# Side-chain requirements of a minibinder for an AtuA-like ferredoxin-fold protein

The target is an AtuA-like ferredoxin-fold domain-containing protein from an unclassified Geomicrobium, and the sequence used may be one domain of it. Its binding site spans several β-strands and their adjoining loops.

Target sequence: MKTIRLHEVAHARAGDKGEDTTISVFLYDDTYYDQIVEQIGAEQVRAHFTGIASGVVECFLLPQLAAVHYVIRGTRKGGVAAALELDAHGKSLGWHLLQMHVKL

Starting minibinder, 86 residues: NVSKEDQARMQIFLEMLADLFPDFPKFEEMVQSDDIEAVIEYVGDVINNEEAVKEILSRTKDPDDKKVLIKLIPVLRDFIKKYNAQ

Predicted starting complex, target first:
Amino acid sequence: MKTIRLHEVAHARAGDKGEDTTISVFLYDDTYYDQIVEQIGAEQVRAHFTGIASGVVECFLLPQLAAVHYVIRGTRKGGVAAALELDAHGKSLGWHLLQMHVKL
Amino acid sequence: NVSKEDQARMQIFLEMLADLFPDFPKFEEMVQSDDIEAVIEYVGDVINNEEAVKEILSRTKDPDDKKVLIKLIPVLRDFIKKYNAQ
Repeated sequence: MKTIRLHEVAHARAGDKGEDTTISVFLYDDTYYDQIVEQIGAEQVRAHFTGIASGVVECFLLPQLAAVHYVIRGTRKGGVAAALELDAHGKSLGWHLLQMHVKL
Repeated sequence: NVSKEDQARMQIFLEMLADLFPDFPKFEEMVQSDDIEAVIEYVGDVINNEEAVKEILSRTKDPDDKKVLIKLIPVLRDFIKKYNAQ
């Protein structure tokens, strides 16, 4: 069993939806799909976004694409730290999610 | 029959397509439309047209985005086929 960063096995795209952020995580292959998605559920993602998002996280499993789609509420409600982090590095909240650790 | 869960997944897939290919003509307007049948018809006309698909893939420069589009197109075709069969 090995601890890895999610970016080693997936890429992500973030999108805007009003005051919220959507993030889709696409695994490069589906070998460990079930094992990985158990570790990046709504609760784990919400904890990883503490200080960035003020609202709930919704998680939608998309096994047909080896993917998971998240709606992360309240990332744009004047969350100064979240806005500054995004602008300062040109990085998306998708990259932030990809820093999560998973055990394989 | 297309379940409520499948309809929600279809909406997410359509939003992914619009996000991955923002130059897609009128697609963002179509995805936000209440007329789901018009959206399904429009998207179906595009993704079932091989020349249109080749154009979309050729205009997508990010290799990770291209890999997602390659997987997404047959998934959309399958959902559209299921929707049209109900």

The site has a largely hydrophobic region, including Phe26, Phe60, Leu62 and Leu65, alongside polar residues such as His11, Arg13, Lys17, Thr22 and Ser24. The starting binder meets it with helices 1 and 5. All structures and binding effects described here are computed predictions rather than measurements.

## 1. Ile12Phe

With Ile12Phe, the binder's predicted hold on the target loosens. In helix 1, Ile12 rests against target Phe60 and His69, whereas the phenylalanine lies against Ser24 and the whole pose shifts. Binder Lys4, Glu5 and Ala8 gain contacts, but Phe13 and Met16 lose target Leu62, and Met16 also loses Phe26. The ring is probably too bulky for the original arrangement. The starting design remains the running best.

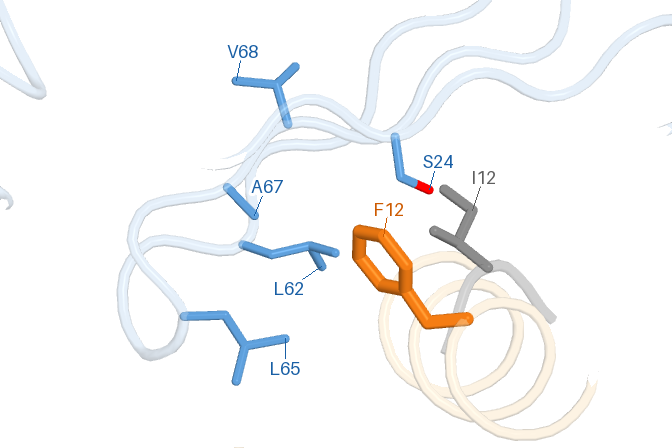
Ile12Phe near target Ser24, Leu62 and Leu65, with the old binder laid onto the new pose, the old side chain in gray, the new one in orange and target residues in blue. Each close-up shows one of several predicted models, with close polar atoms joined by dashes; a bond that most other predictions lack is treated as absent in the text.

## 2. Phe13Leu + Val75Leu

Versus the running best, Phe13Leu + Val75Leu is predicted to be the stronger binder. Binder Phe13 lies against target Leu62 and Leu65, which Leu13 only grazes, while Leu75 in helix 5 keeps the valine's contacts with target Gln64 and Leu65. Elsewhere, binder Met16 reaches target Ser24, Leu20 reaches Phe26, and Asp62 forms a salt bridge with Arg13. Removing a ring and lengthening an aliphatic side chain may let the helices settle better, although neither mutation is tested alone. Both are carried forward.

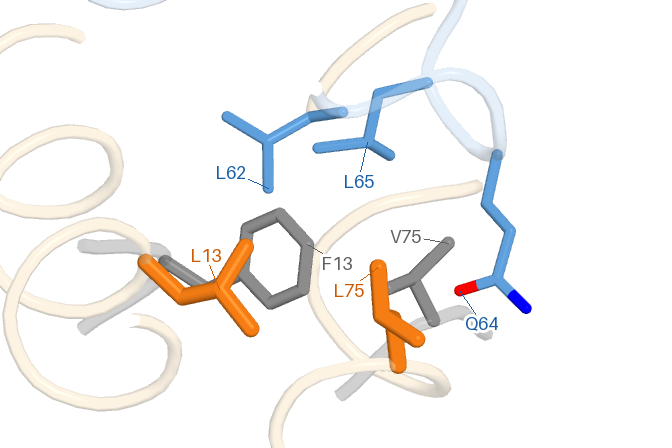
Phe13Leu + Val75Leu with target Leu62, Gln64 and Leu65.

## 3. Asp64Asn

The finding for Asp64Asn is that predicted binding holds steady. At this helix 5 position, acid and amide both sit against target His11 and Tyr28, suggesting that the charge is dispensable. The salt bridge from binder Asp62 to target Arg13 disappears without evident cost. The mutation is not retained.

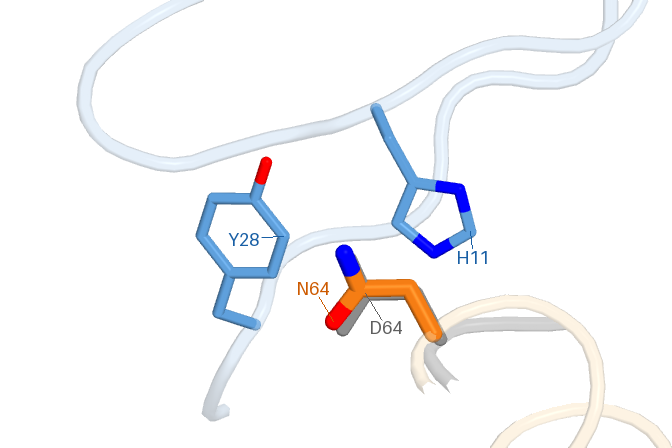
Asp64Asn beside target His11 and Tyr28.

## 4. Leu13Met

Leu13Met is expected to strengthen binding. Where the leucine makes only glancing contact with target Leu62 and Leu65, the methionine settles against Leu65. Its flexible, unbranched chain plausibly reaches this hydrophobic surface without the bulk of the original phenylalanine. This design becomes the running best.

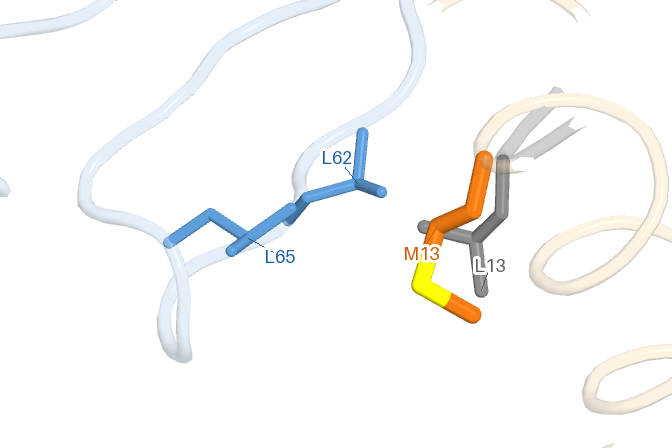
Leu13Met with target Leu62 and Leu65.

## 5. Ile12Asp + Asp64Ile

With Ile12Asp + Asp64Ile, the modelled hold on the target loosens greatly. In the running best, binder Ile12 contacts target Phe60, Leu62 and His69, and binder Asp64 contacts His11 and Tyr28. The variant cannot be placed reliably, so its contacts are unknown. Burying a carboxylate against a largely hydrophobic patch is costly, which makes Ile12Asp the likelier cause, but the two effects are not separated. Neither mutation is kept.

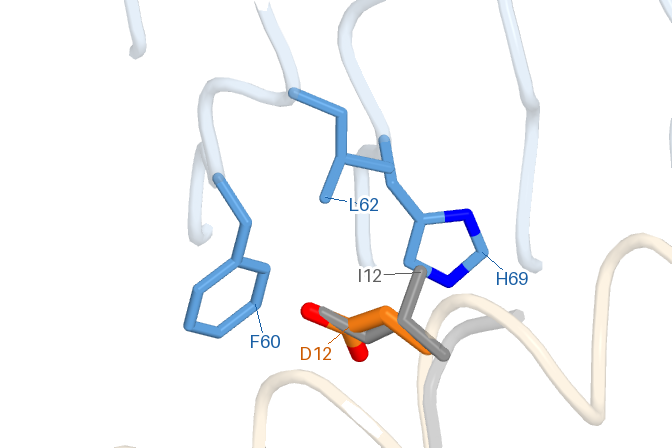
Ile12Asp with target Phe60, Leu62 and His69.

## 6. Asp19Glu + Lys71Ile

Compared with the running best, Asp19Glu + Lys71Ile is predicted to bind about equally well. Asp19, in helix 1, only brushes target Arg13, Ala14, Gly15 and Thr22. The longer glutamate contacts Ala14 and hydrogen-bonds to Thr22 and Ser24. In helix 5, Ile71 meets target Leu65, which the lysine hardly reaches. These gains may be offset by the loss of the binder's Asp62 salt bridge to target Arg13 and its Asp65 hydrogen bond to His11. The running best is unchanged.

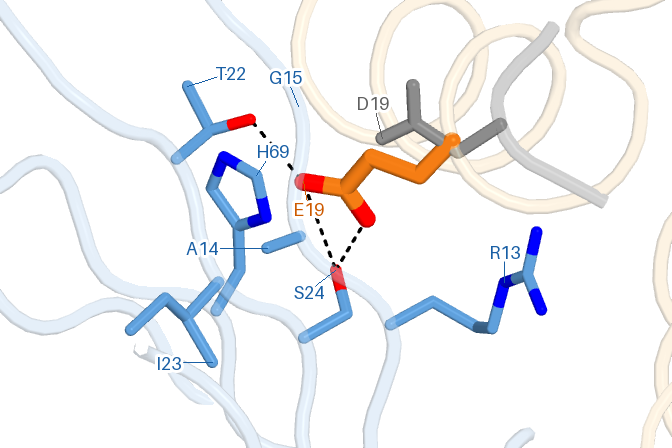
Asp19Glu among target Arg13, Ala14, Gly15, Thr22 and Ser24.

## 7. Glu15Tyr

For Glu15Tyr, the computed result is that binding stays level. The helix 1 glutamate forms a salt bridge with target Lys17, and the tyrosine instead lies along that lysine and hydrogen-bonds to it. Binder Asp62 and Asp65 again lose their respective bonds to target Arg13 and His11. The exchange appears roughly even, and Glu15 stays.

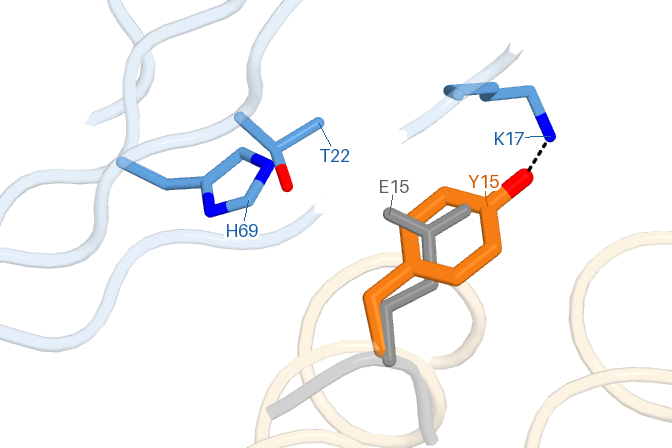
Glu15Tyr with target Lys17, Thr22 and His69.

## 8. Asp64Ala

Asp64Ala is expected to leave binding essentially unchanged. Even a methyl group maintains the aspartate's contacts with target His11 and Tyr28, which again suggests that the carboxylate contributes little. The mutation is not carried forward.

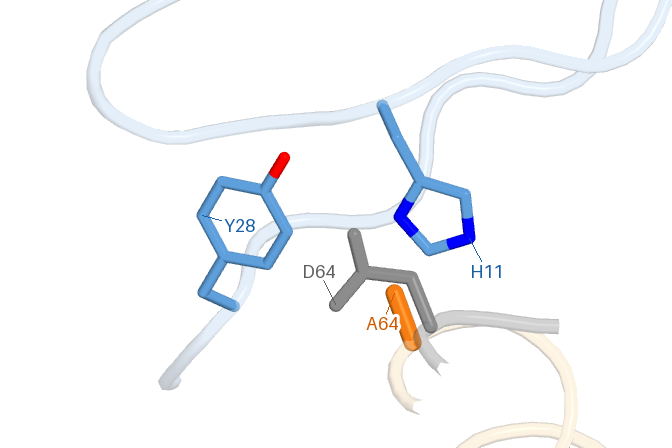
Asp64Ala beside target His11 and Tyr28.

## 9. Asp19Asn

With Asp19Asn, the predicted hold on the target tightens. In place of the aspartate's marginal contacts, the asparagine hydrogen-bonds to the target backbone at Arg13 and Gly15, as well as to Thr22 and Ser24, and nestles against Arg13 and Ala14. Nearby, binder Glu15 gains close contact with target Lys17, and binder Met16 with His69.

Aspartate and asparagine are nearly the same size, but a carboxylate only accepts hydrogen bonds, whereas an amide also donates them. That difference probably suits a site lined with backbone groups and hydroxyls, and a neutral group is also cheaper to remove from water. It would also explain why the design containing Glu19 shows no net gain. Asn19 enters the running best.

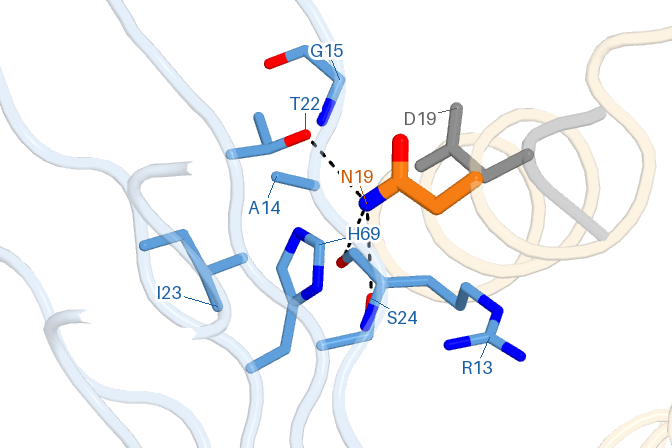
Asp19Asn among target Arg13, Ala14, Gly15, Thr22 and Ser24.

## 10. Asp64Ser

Against the running best, Asp64Ser is modelled as an equally good binder. The serine keeps the contact with target His11 but gives up Tyr28, so the latter seems to matter little at this position. Asp64 is retained.

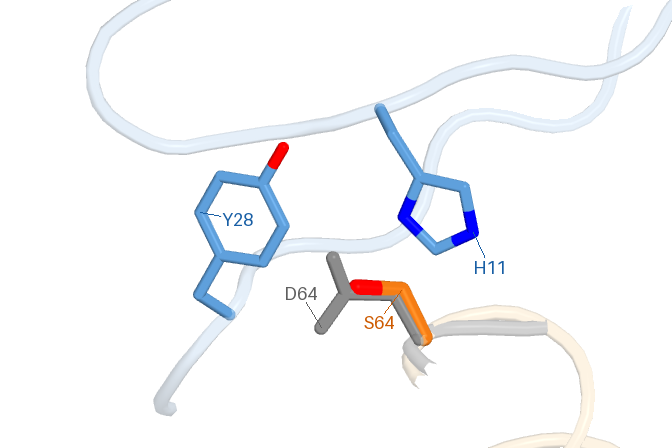
Asp64Ser with target His11 and Tyr28.

## 11. Asn19Leu + Asp64Ile

The prediction for Asn19Leu + Asp64Ile is that binding deteriorates. Leu19 still touches target Arg13, but its hydrocarbon side chain cannot make the asparagine's hydrogen bonds, and the contacts that binder Glu15 and Met16 gained with Asn19 are lost. Ile64 preserves contact with target His11 and Tyr28, and binder Lys67 gains a hydrogen bond to the Tyr28 backbone. Given the tolerance of position 64 to single mutations, the missing polar network is the more plausible cause, although Ile64 is not tested alone. Both mutations are discarded.

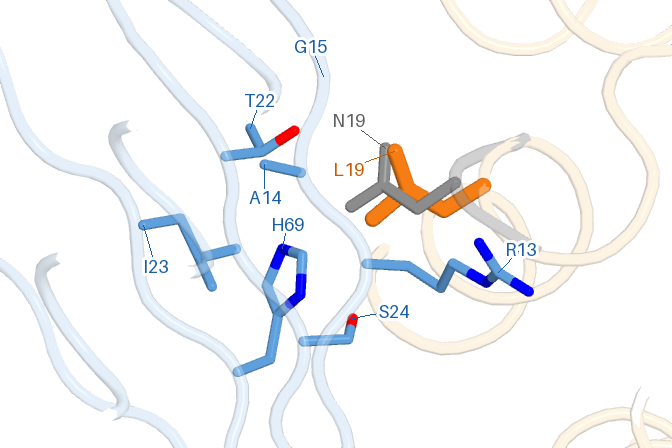
Asn19Leu among target Arg13, Ala14, Gly15, Thr22 and Ser24.

## 12. Pro25Ile + Glu28Arg

The expectation is that Pro25Ile + Glu28Arg leaves binding much as it is. Binder position 25 lies in a loop and position 28 in helix 2, and neither makes lasting contact with the target before or after mutation. This probably explains why even a charge reversal has little effect. Neither is adopted.

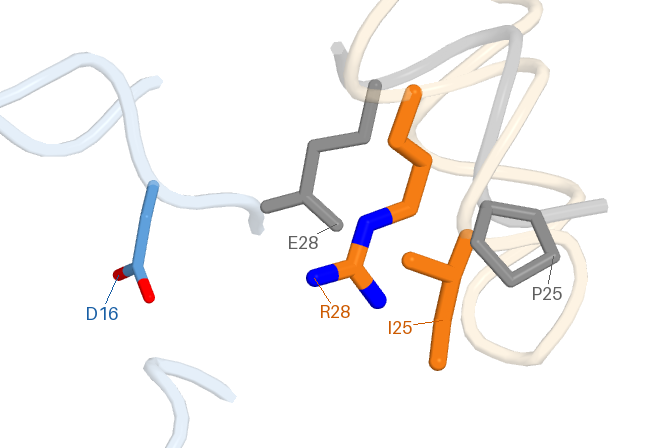
Pro25Ile + Glu28Arg, shown with target Asp16.

## 13. Ala38Gly

With Ala38Gly, the computed hold on the target is about the same. Neither residue at this helix 3 position engages the target consistently. Binder Glu15 loses its packing against target Lys17, apparently with little consequence. The running best keeps Ala38.

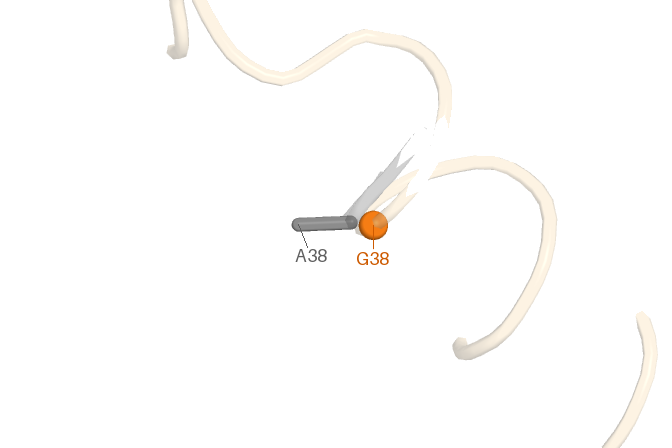
Ala38Gly, with no target residue close enough to be drawn.

## 14. Asn19Asp + Ile47Val

Versus the running best, Asn19Asp + Ile47Val is predicted to be the weaker binder. Of the asparagine's network, the aspartate keeps only the hydrogen bond to target Thr22, and binder Glu15 no longer packs against target Lys17. Position 47, in helix 3, has no persistent target contact in either form. Because this design reverses the favorable single mutation of design 9, loss of the amide is the likely explanation. The pair is not carried forward.

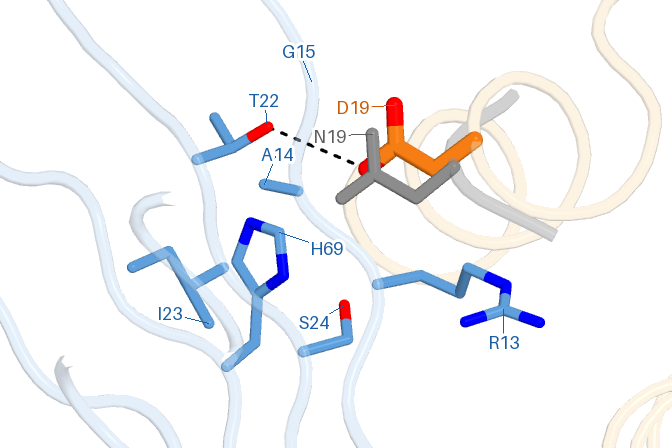
Asn19Asp among target Arg13, Ala14, Gly15, Thr22 and Ser24.

## 15. Glu28Arg + Asp78Glu

The result for Glu28Arg + Asp78Glu is that predicted binding holds steady. Binder position 28 again stays out of the interface. Position 78 belongs to helix 5, but neither acid there makes a sustained target contact, so the extra length presumably offers nothing. The running best stands.

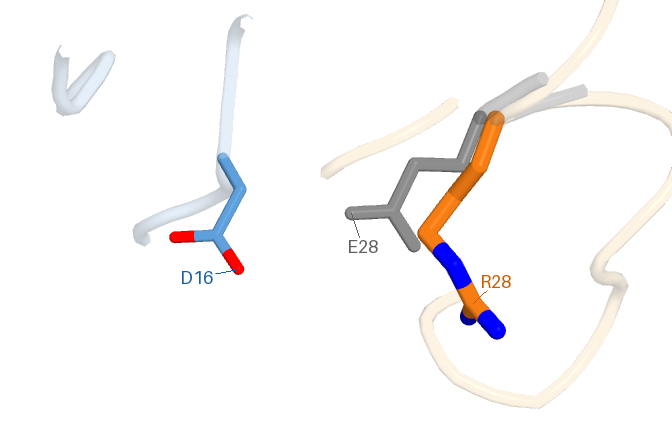
Glu28Arg, shown with target Asp16.

## 16. Met10Leu + Ile47Val

Met10Leu + Ile47Val is expected to strengthen binding. Neither position, in helices 1 and 3 respectively, maintains contact with the target before or after mutation. At the interface, binder Glu15 newly rests against target Thr22. A change in the binder's internal packing may adjust helix 1, but the contacts do not establish the cause, and neither mutation can be credited alone. Both are retained.

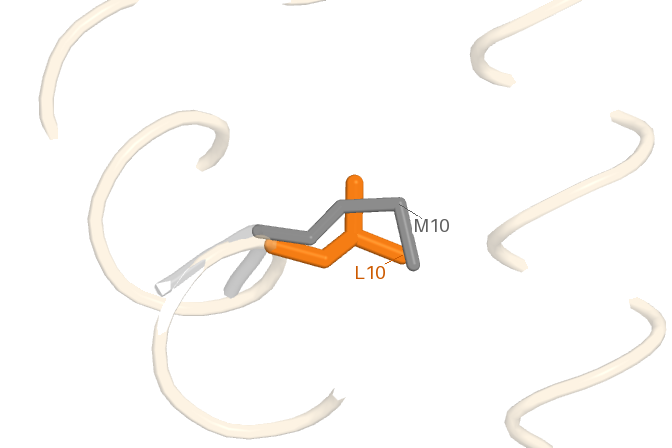
Met10Leu, with no target residue close enough to be drawn.

## The final design and what the target favors

Design 16 is the overall best, differing from the start by Met10Leu + Phe13Met + Asp19Asn + Ile47Val + Val75Leu. It is predicted to bind far better than the starting design, and its interface is modelled with confidence.

Final sequence: NVSKEDQARLQIMLEMLANLFPDFPKFEEMVQSDDIEAVIEYVGDVVNNEEAVKEILSRTKDPDDKKVLIKLIPLLRDFIKKYNAQ

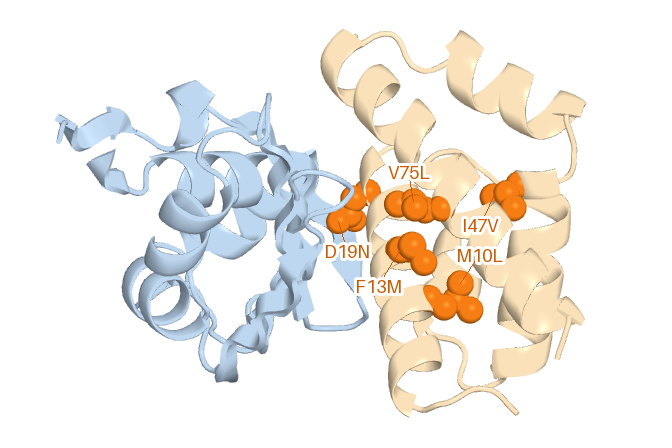
The whole final complex, with the target in pale blue, the binder in pale orange and side chains that differ from the start as orange spheres.

The predictions favor a binder that covers the target's hydrophobic region with nonpolar side chains of moderate size. From helix 1, Ile12 meets target Phe60, Leu62 and His69, Met16 spans Ser24, Phe26, Leu62, Leu65 and His69, and Leu20 covers Phe26. From helix 5, Val68 meets target Phe26, while Leu72 and Leu75 meet Leu65. Methionine is preferred to leucine at binder position 13, although it is not among the main contacts of the final complex.

The clearest polar preference is for asparagine at binder position 19, a small neutral amide that bonds to the target backbone and to Thr22 and Ser24. Acidic binder residues complement the target's positive charges, Glu15 pairing with Lys17, and Asp62 and Asp65 with Arg13, though the Glu15 and Asp62 salt bridges appear dispensable. Binder position 64 accepts aspartate, asparagine, alanine or serine, and the mutations tried at 25, 28, 38 and 78 make little difference. Positions outside the interface can still matter, as the pairing of Leu10 with Val47 suggests. The predictions argue against a bulky ring at position 12, probably against a negative charge there, and against replacing the amide at position 19 with an acid or, most likely, a hydrocarbon.